Engineer: The target is a translation elongation factor-like protein from the Microgenomates group: MAKEGKKVGIVTHFYDKLGVGIIKLEGPLKKGDHLRFEGHSTNFDQVVSEMQFDHKDIDSGAKGKEVGIKLDDKVREGDKVYLV

The starting antibody Fv, numbered sequentially along each chain, is: VH: QVQLVQSGAEVKKPGSSVKVSCKASGGSFSMAAYSWVRQAPGQGLEWMGWILPNDGETNYAQKFQGRVIITADESSNTAYMELNSLKSEDTAVYYCAKLLHDPSDKEDDDDIGFPAIWGQGTMVTVSS VL: DIVLTQTPLSLPVSLGDQASISCRSSQSLLDSNGNSFLHWYLQKPGQSPKLLIYKVSNRDSGVPDRFSGSGSGTDFTLKISRVEAEDLGVYFCSQTDEEGRSTFGAGTKLELK

The two are predicted to dock like this:
Amino acid sequence: MAKEGKKVGIVTHFYDKLGVGIIKLEGPLKKGDHLRFEGHSTNFDQVVSEMQFDHKDIDSGAKGKEVGIKLDDKVREGDKVYLV
Amino acid sequence: QVQLVQSGAEVKKPGSSVKVSCKASGGSFSMAAYSWVRQAPGQGLEWMGWILPNDGETNYAQKFQGRVIITADESSNTAYMELNSLKSEDTAVYYCAKLLHDPSDKEDDDDIGFPAIWGQGTMVTVSS
Amino acid sequence: DIVLTQTPLSLPVSLGDQASISCRSSQSLLDSNGNSFLHWYLQKPGQSPKLLIYKVSNRDSGVPDRFSGSGSGTDFTLKISRVEAEDLGVYFCSQTDEEGRSTFGAGTKLELK
Repeated sequence: MAKEGKKVGIVTHFYDKLGVGIIKLEGPLKKGDHLRFEGHSTNFDQVVSEMQFDHKDIDSGAKGKEVGIKLDDKVREGDKVYLV
Repeated sequence: QVQLVQSGAEVKKPGSSVKVSCKASGGSFSMAAYSWVRQAPGQGLEWMGWILPNDGETNYAQKFQGRVIITADESSNTAYMELNSLKSEDTAVYYCAKLLHDPSDKEDDDDIGFPAIWGQGTMVTVSS
Repeated sequence: DIVLTQTPLSLPVSLGDQASISCRSSQSLLDSNGNSFLHWYLQKPGQSPKLLIYKVSNRDSGVPDRFSGSGSGTDFTLKISRVEAEDLGVYFCSQTDEEGRSTFGAGTKLELK
């Protein structure tokens, strides 16, 4: 309950070999934010350490963008992403 | 701006080894694959292998299997290529390249991209 | 092994000419999604290769629209609608397979007559 957060996006793809998840943002996101990933077979937290848009490093992402984030664990299309 | 800066030119004797470095800046090192490609004087481009810095996985061209070692150091954002048992025909410019993938297309989960951003090259001369 | 055969190997031009370079693959590059991972690079004298076009027809950022790529399966073409001095150099086609392995054509030297 204490880690309930605002939904900030949905996973749209995962590049398994690269360890990069693509997230369609529904709210702003920045490096250092704490995220929770939740889905049928997905439940983990991590900090945003690396984020990319259009293959370039970015410090923040805006609603509506699809951003790439280095992930500590596997995600699946449709998994929900929360700021915690 | 993503940049790849390679170590300086080397002159080597047959039978020795060379280790070339490739330092990445301006982009996430751990979120991309890196390839090594060489070019003998007056010749075309020859792919040697790639590395995934995130877990150290490599893939080598058959021709170089057993002679090439590609490594990466995430703490310094640097990829390395070591070529052993050098021969005169290994005289070439050695390039590192960062692989680009197109995140707007739904590619295969195993897609790691294609050589897109290249280092300046490192001349390695092998002569007796 | 996939072999890429470029023609011509040397292409003399005058500035302002249209140029066309062919790349033929020994086997189809078409994947299950209808994509072909066939790319074009320009290497100017003394420089490293630079990406021009990826996946047949997509221009890399900053590449002028006078460059265009086309083709499918085994036959691919790079066209330059009006050659400029900065376009001179050696053009390589390249393919990337599903394991991320690359091969390159032998190159086409675009040079002044």

Analyst: All structures and outcomes here are computed, not measured.

Engineer: Before I order HC L100Q, H101P and S104D, do they hurt binding?

Analyst: No, they are predicted to help, and this variant becomes the parent. In CDR-H3, HC Q100 keeps the leucine's packing on target H55, HC P101 adds target L18 to the Y15 contact, and HC D104 makes no steady contact. Proline may steady the loop, but the substitutions are not tested separately.

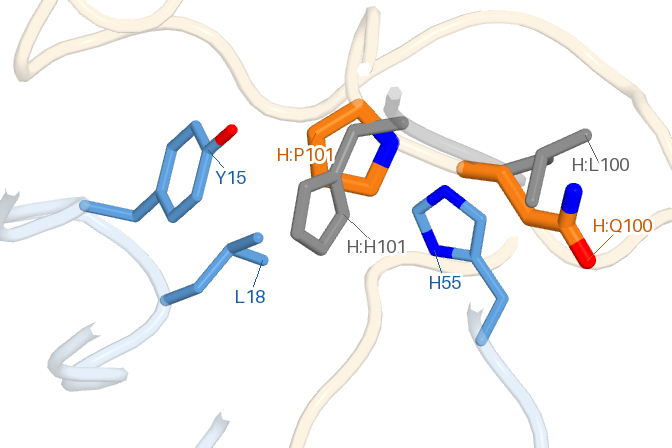
HC H101P and L100Q near target Y15, L18 and H55, with old side chains gray, new ones orange and target residues blue. These views use one predicted model apiece and draw its polar contacts as dashes; the text counts only contacts that most of the models share.

Engineer: Are HC S30H and K106W with LC F37Y favourable?

Analyst: No, they are predicted to be strongly unfavourable. The parent's HC K106 touches target H13 and forms a salt bridge with E66, which tryptophan cannot do. The variant has no reliable pose, however, so its contacts cannot explain the drop.

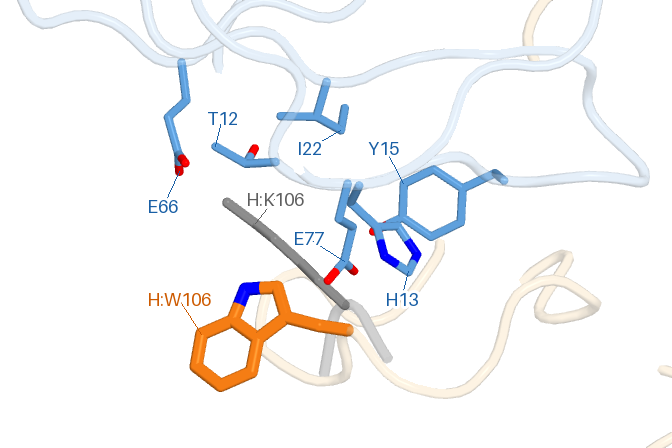
HC K106W near target T12, H13 and E66.

Engineer: Is HC S30H with P103L and F114W an improvement or a regression?

Analyst: A predicted improvement, and the new parent. In CDR-H1, HC H30 keeps the serine's contact with target K70 and adds hydrogen bonds to E50, as do the backbones of HC F29 and M31. HC L103, which unlike proline has a backbone NH, now hydrogen-bonds to target Y15 and packs against Y15 and V20. The larger HC W114 reaches target H55. Together these seem to outweigh a lost salt bridge between HC E74 and target K70.

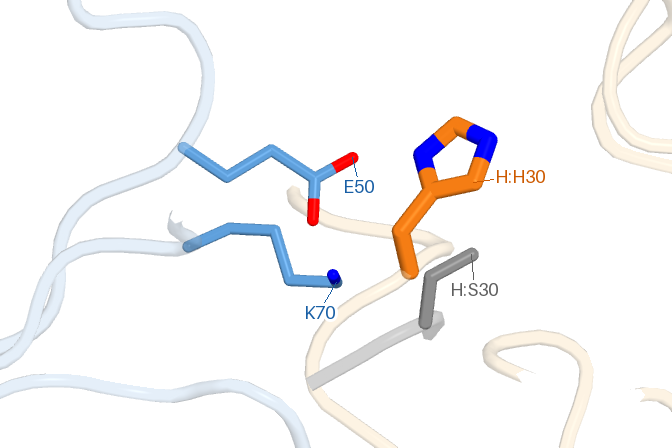
HC S30H near target E50 and K70.

Engineer: What is the impact of HC D105E and K106W with LC D97T?

Analyst: Predicted binding strength decreases. HC K106 hydrogen-bonds to target T12 and H13 and pairs with E66, whereas tryptophan holds none of them. HC E105 keeps the backbone bond to target Y15, and LC 97 stays out of contact, so losing lysine is the likeliest cause.

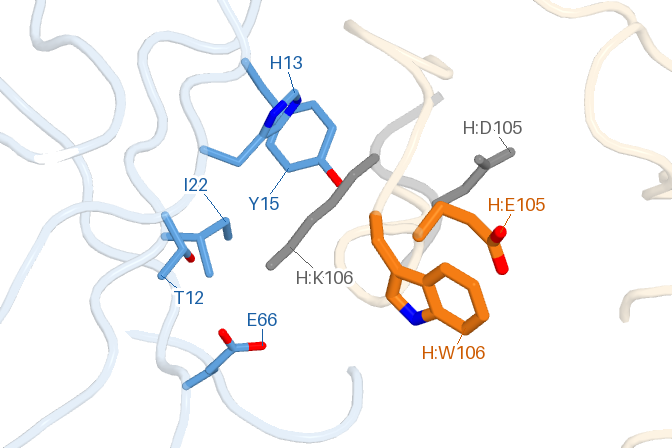
HC K106W and D105E near target T12, H13, Y15 and E66.

Engineer: Would HC D105E, K106W and D108N hurt?

Analyst: Yes, modelled binding suffers. Tryptophan rests against target T12 and H13 without the lysine's polar bonds. HC E105 only grazes target Y15, and HC N108 loses the aspartate's faint contact there.

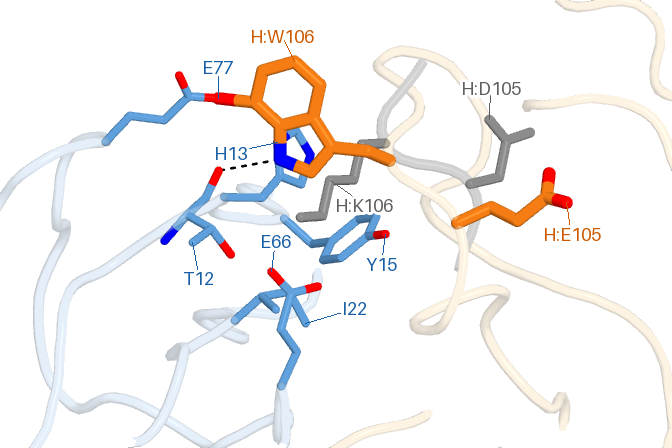
HC K106W and D105E beside target T12, H13 and Y15.

Engineer: Are HC H30S, Q100F and P101H favourable?

Analyst: No, they are computed to be very unfavourable. Serine gives up the histidine's hydrogen bonds to target E50. HC F100 still lies against target H55 but cannot replace the glutamine's hydrogen bond to Q52, while HC H101 keeps the L18 contact. Both lost polar attachments plausibly matter.

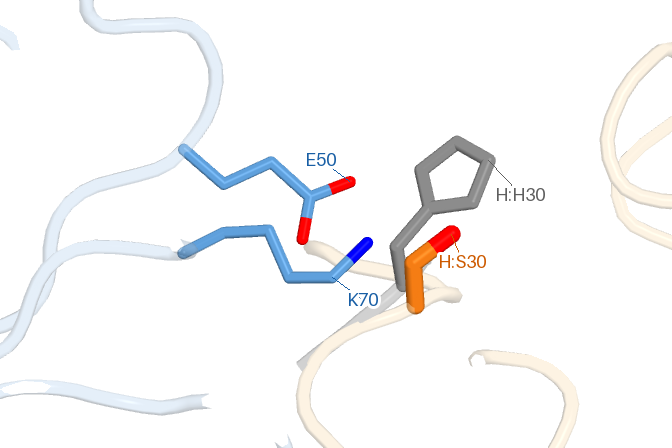
HC H30S near target E50 and K70.

Engineer: Do HC L52I, N54I and I112V improve on the parent or regress?

Analyst: They regress sharply in the prediction. In the parent, HC L52 and I112 pack against target K17, while HC N54 in CDR-H2 hydrogen-bonds to K70 and the K17 backbone. An isoleucine side chain cannot make those bonds, though without a trustworthy pose that explanation stays tentative.

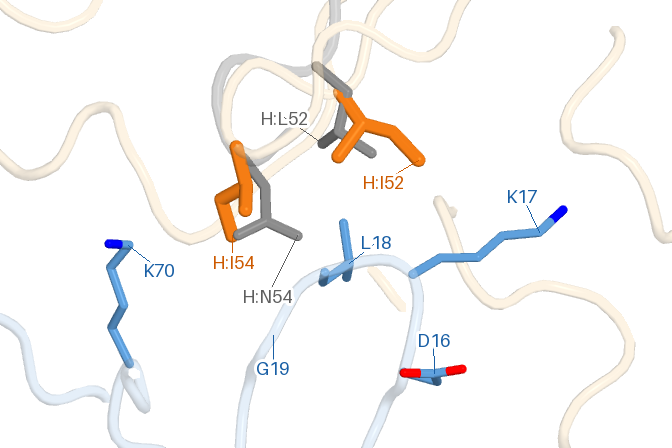
HC N54I and L52I near target K17, L18 and K70.

Engineer: How do HC D105H and K106R with LC Y54W affect binding?

Analyst: Computed binding weakens. Arginine preserves the salt bridge to target E66 but loses the hydrogen bonds to T12 and H13. HC H105 shifts its backbone bond from target Y15 to H13. LC W54 gains packing on target H55 as HC W114 loses it. Positive charge alone may not be enough at HC 106.

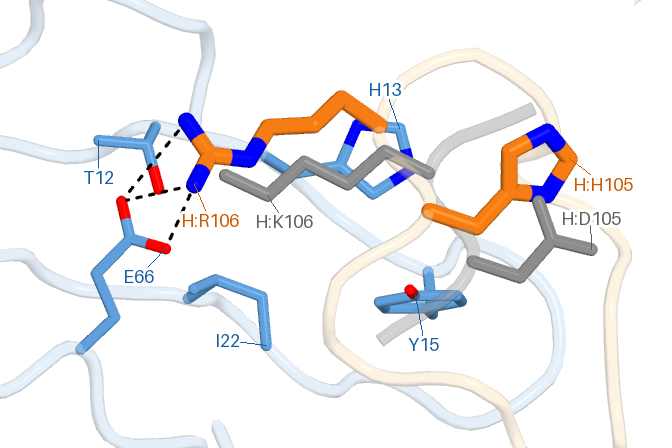
HC K106R and D105H near target T12, H13 and E66.

Engineer: Before I order HC L52M and K106R with LC Y54H, is there a cost?

Analyst: Yes, a large predicted one. They alter residues facing target K17, E66 and H55, respectively. No dependable pose emerges, so the cause is unresolved.

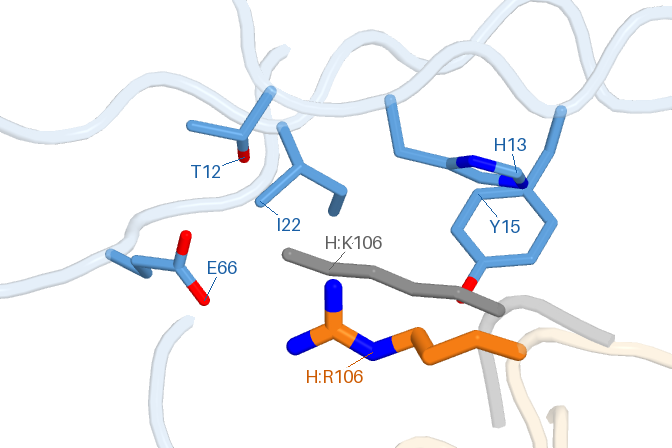
HC K106R, laid onto the parent's pose, near target T12, H13 and E66.

Engineer: Are HC A33G and D111Y favourable?

Analyst: Yes, they are predicted to be favourable, and both are carried forward. HC D111 only brushes target L18, whereas tyrosine packs against Y15, K17 and L18 and hydrogen-bonds to the K17 backbone. An aromatic ring probably suits those nonpolar surfaces better than a carboxylate. HC G33 just grazes target L18, and its share is unknown. HC D104 also gains a hydrogen bond to target H55.

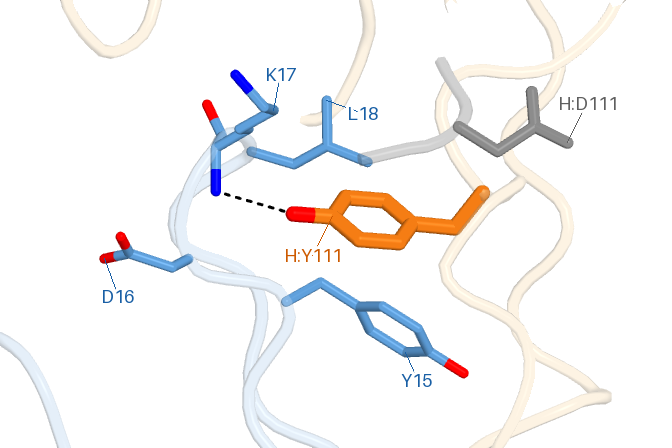
HC D111Y near target Y15, K17 and L18.

Engineer: Is HC D105E with K106W an improvement or a regression?

Analyst: A predicted regression. HC 105 hardly touches target Y15 with either acid, while tryptophan keeps only packing on H13. That points to the lysine's lost hydrogen bonds and salt bridge.

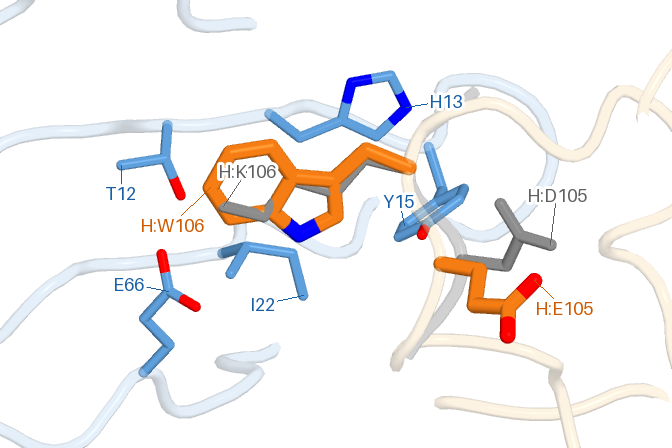
HC K106W and D105E near target H13, Y15 and E66.

Engineer: What do HC K106W and LC S36T do to binding?

Analyst: Modelled binding strength falls. Tryptophan packs against target T12, H13 and E66 and keeps the backbone bond to H13, but loses the T12 hydrogen bond and the salt bridge. Since LC 36 makes no steady contact either way, this is the clearest hint that bulk cannot replace the lysine's chemistry.

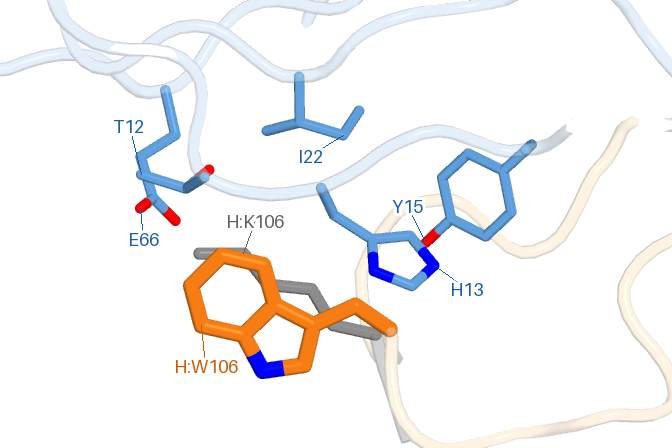
HC K106W beside target T12, H13 and E66.

Engineer: Would HC D105E and K106W with LC G100S hurt?

Analyst: Yes, binding is expected to suffer. Tryptophan trades the lysine's polar bonds for packing on target H13 and Y15, and HC Y111 loses hold of Y15 and K17. HC 105 and LC 100 contribute little contact before or after.

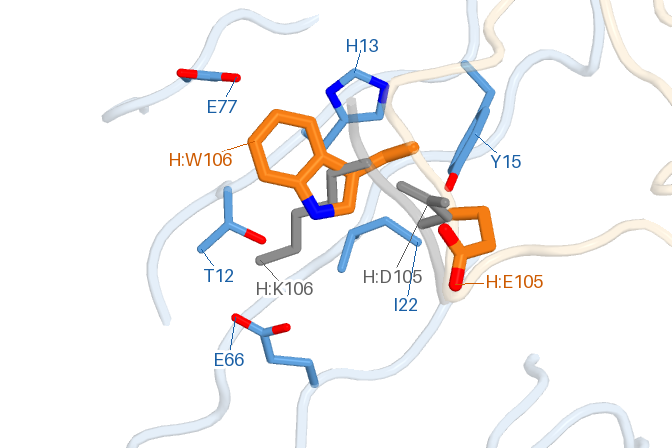
HC K106W and D105E near target H13, Y15 and I22.

Engineer: Are HC Q100H, D104L and K106Y favourable?

Analyst: No, the prediction is far worse. Tyrosine hydrogen-bonds to target T12 and E66 and packs broadly, but has no charge for a salt bridge. HC H100 loses the bond to target Q52, HC L104 loses H55, and CDR-H1 loses its backbone bonds to E50. The damage is too widespread to pin on one substitution.

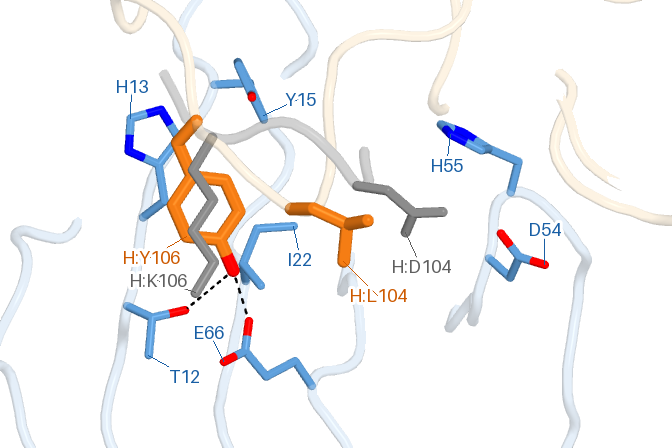
HC K106Y and D104L near target T12, H55 and E66.

Engineer: Against the parent, how do HC D55N, D105E and K106W perform?

Analyst: They are a computed regression. HC 55 stays marginal at target K17, and HC E105 gains a backbone bond to Y15. Tryptophan touches target H13 and E66 without the lysine's polar bonds, while HC L103 and Y111 lose hydrogen bonds to Y15 and K17, respectively, which probably adds to the cost.

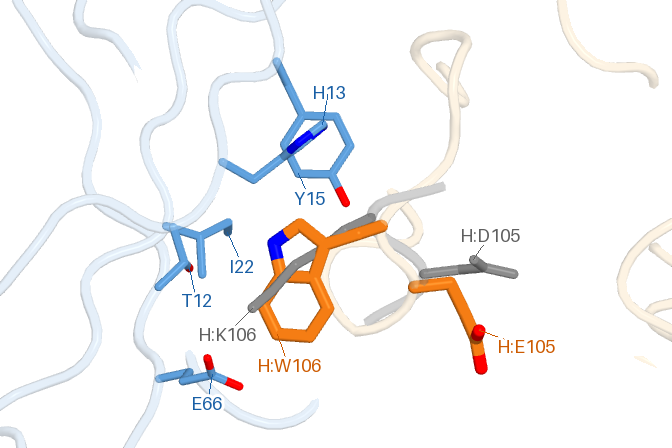
HC K106W and D105E beside target H13, Y15 and E66.

Engineer: What is the impact of HC K98N and I112K?

Analyst: Predicted binding strength drops steeply. Neutral asparagine removes the salt bridge from HC K98 to target D57, and HC K112 loses the isoleucine's faint contact with target K17, perhaps through charge repulsion. The bonds from HC F29 to target E50 and HC Q100 to Q52 also disappear, suggesting wider loosening.

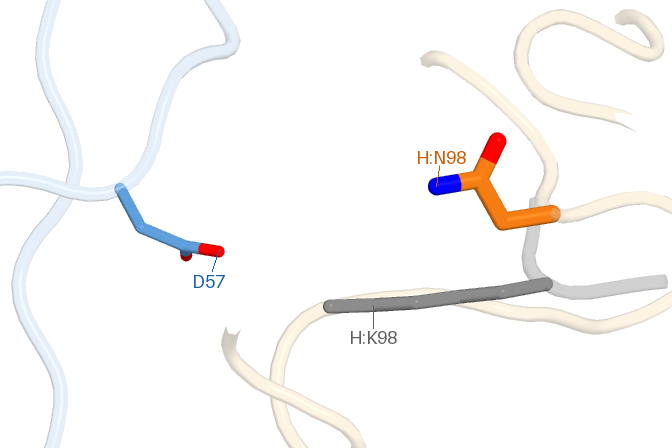
HC K98N near target D57.

Engineer: Which design is best overall?

Analyst: The parent carrying HC S30H, A33G, L100Q, H101P, P103L, S104D, D111Y and F114W, with LC unchanged. It is predicted to bind far better than the start, with a moderately confident interface: VH: QVQLVQSGAEVKKPGSSVKVSCKASGGSFHMAGYSWVRQAPGQGLEWMGWILPNDGETNYAQKFQGRVIITADESSNTAYMELNSLKSEDTAVYYCAKLQPDLDDKEDDDYIGWPAIWGQGTMVTVSS VL: DIVLTQTPLSLPVSLGDQASISCRSSQSLLDSNGNSFLHWYLQKPGQSPKLLIYKVSNRDSGVPDRFSGSGSGTDFTLKISRVEAEDLGVYFCSQTDEEGRSTFGAGTKLELK

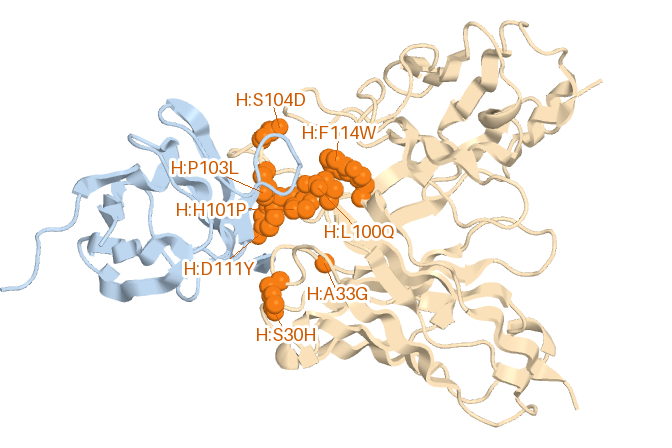
The final complex, with the target pale blue, the binder pale orange and side chains differing from the start as orange spheres.

Engineer: What does this target want from a binder?

Analyst: The predictions favour lysines at HC 98 and 106 against target D57 and E66, and hydrogen-bonding side chains elsewhere: HC H30 for target E50, HC Q100 for Q52, and HC N54 for K70 and the K17 backbone. They favour nonpolar or aromatic cover from HC M31, P101, L103 and Y111 across target Y15, K17, L18 and V20, with HC D104 and W114 at target H55.

They disfavour variants that put aromatics or arginine at HC 106, remove the charge at HC 98, or trade the hydrogen bonds at HC 30, 54 and 100 away. Because substitutions always come in groups, each single-position preference remains an inference.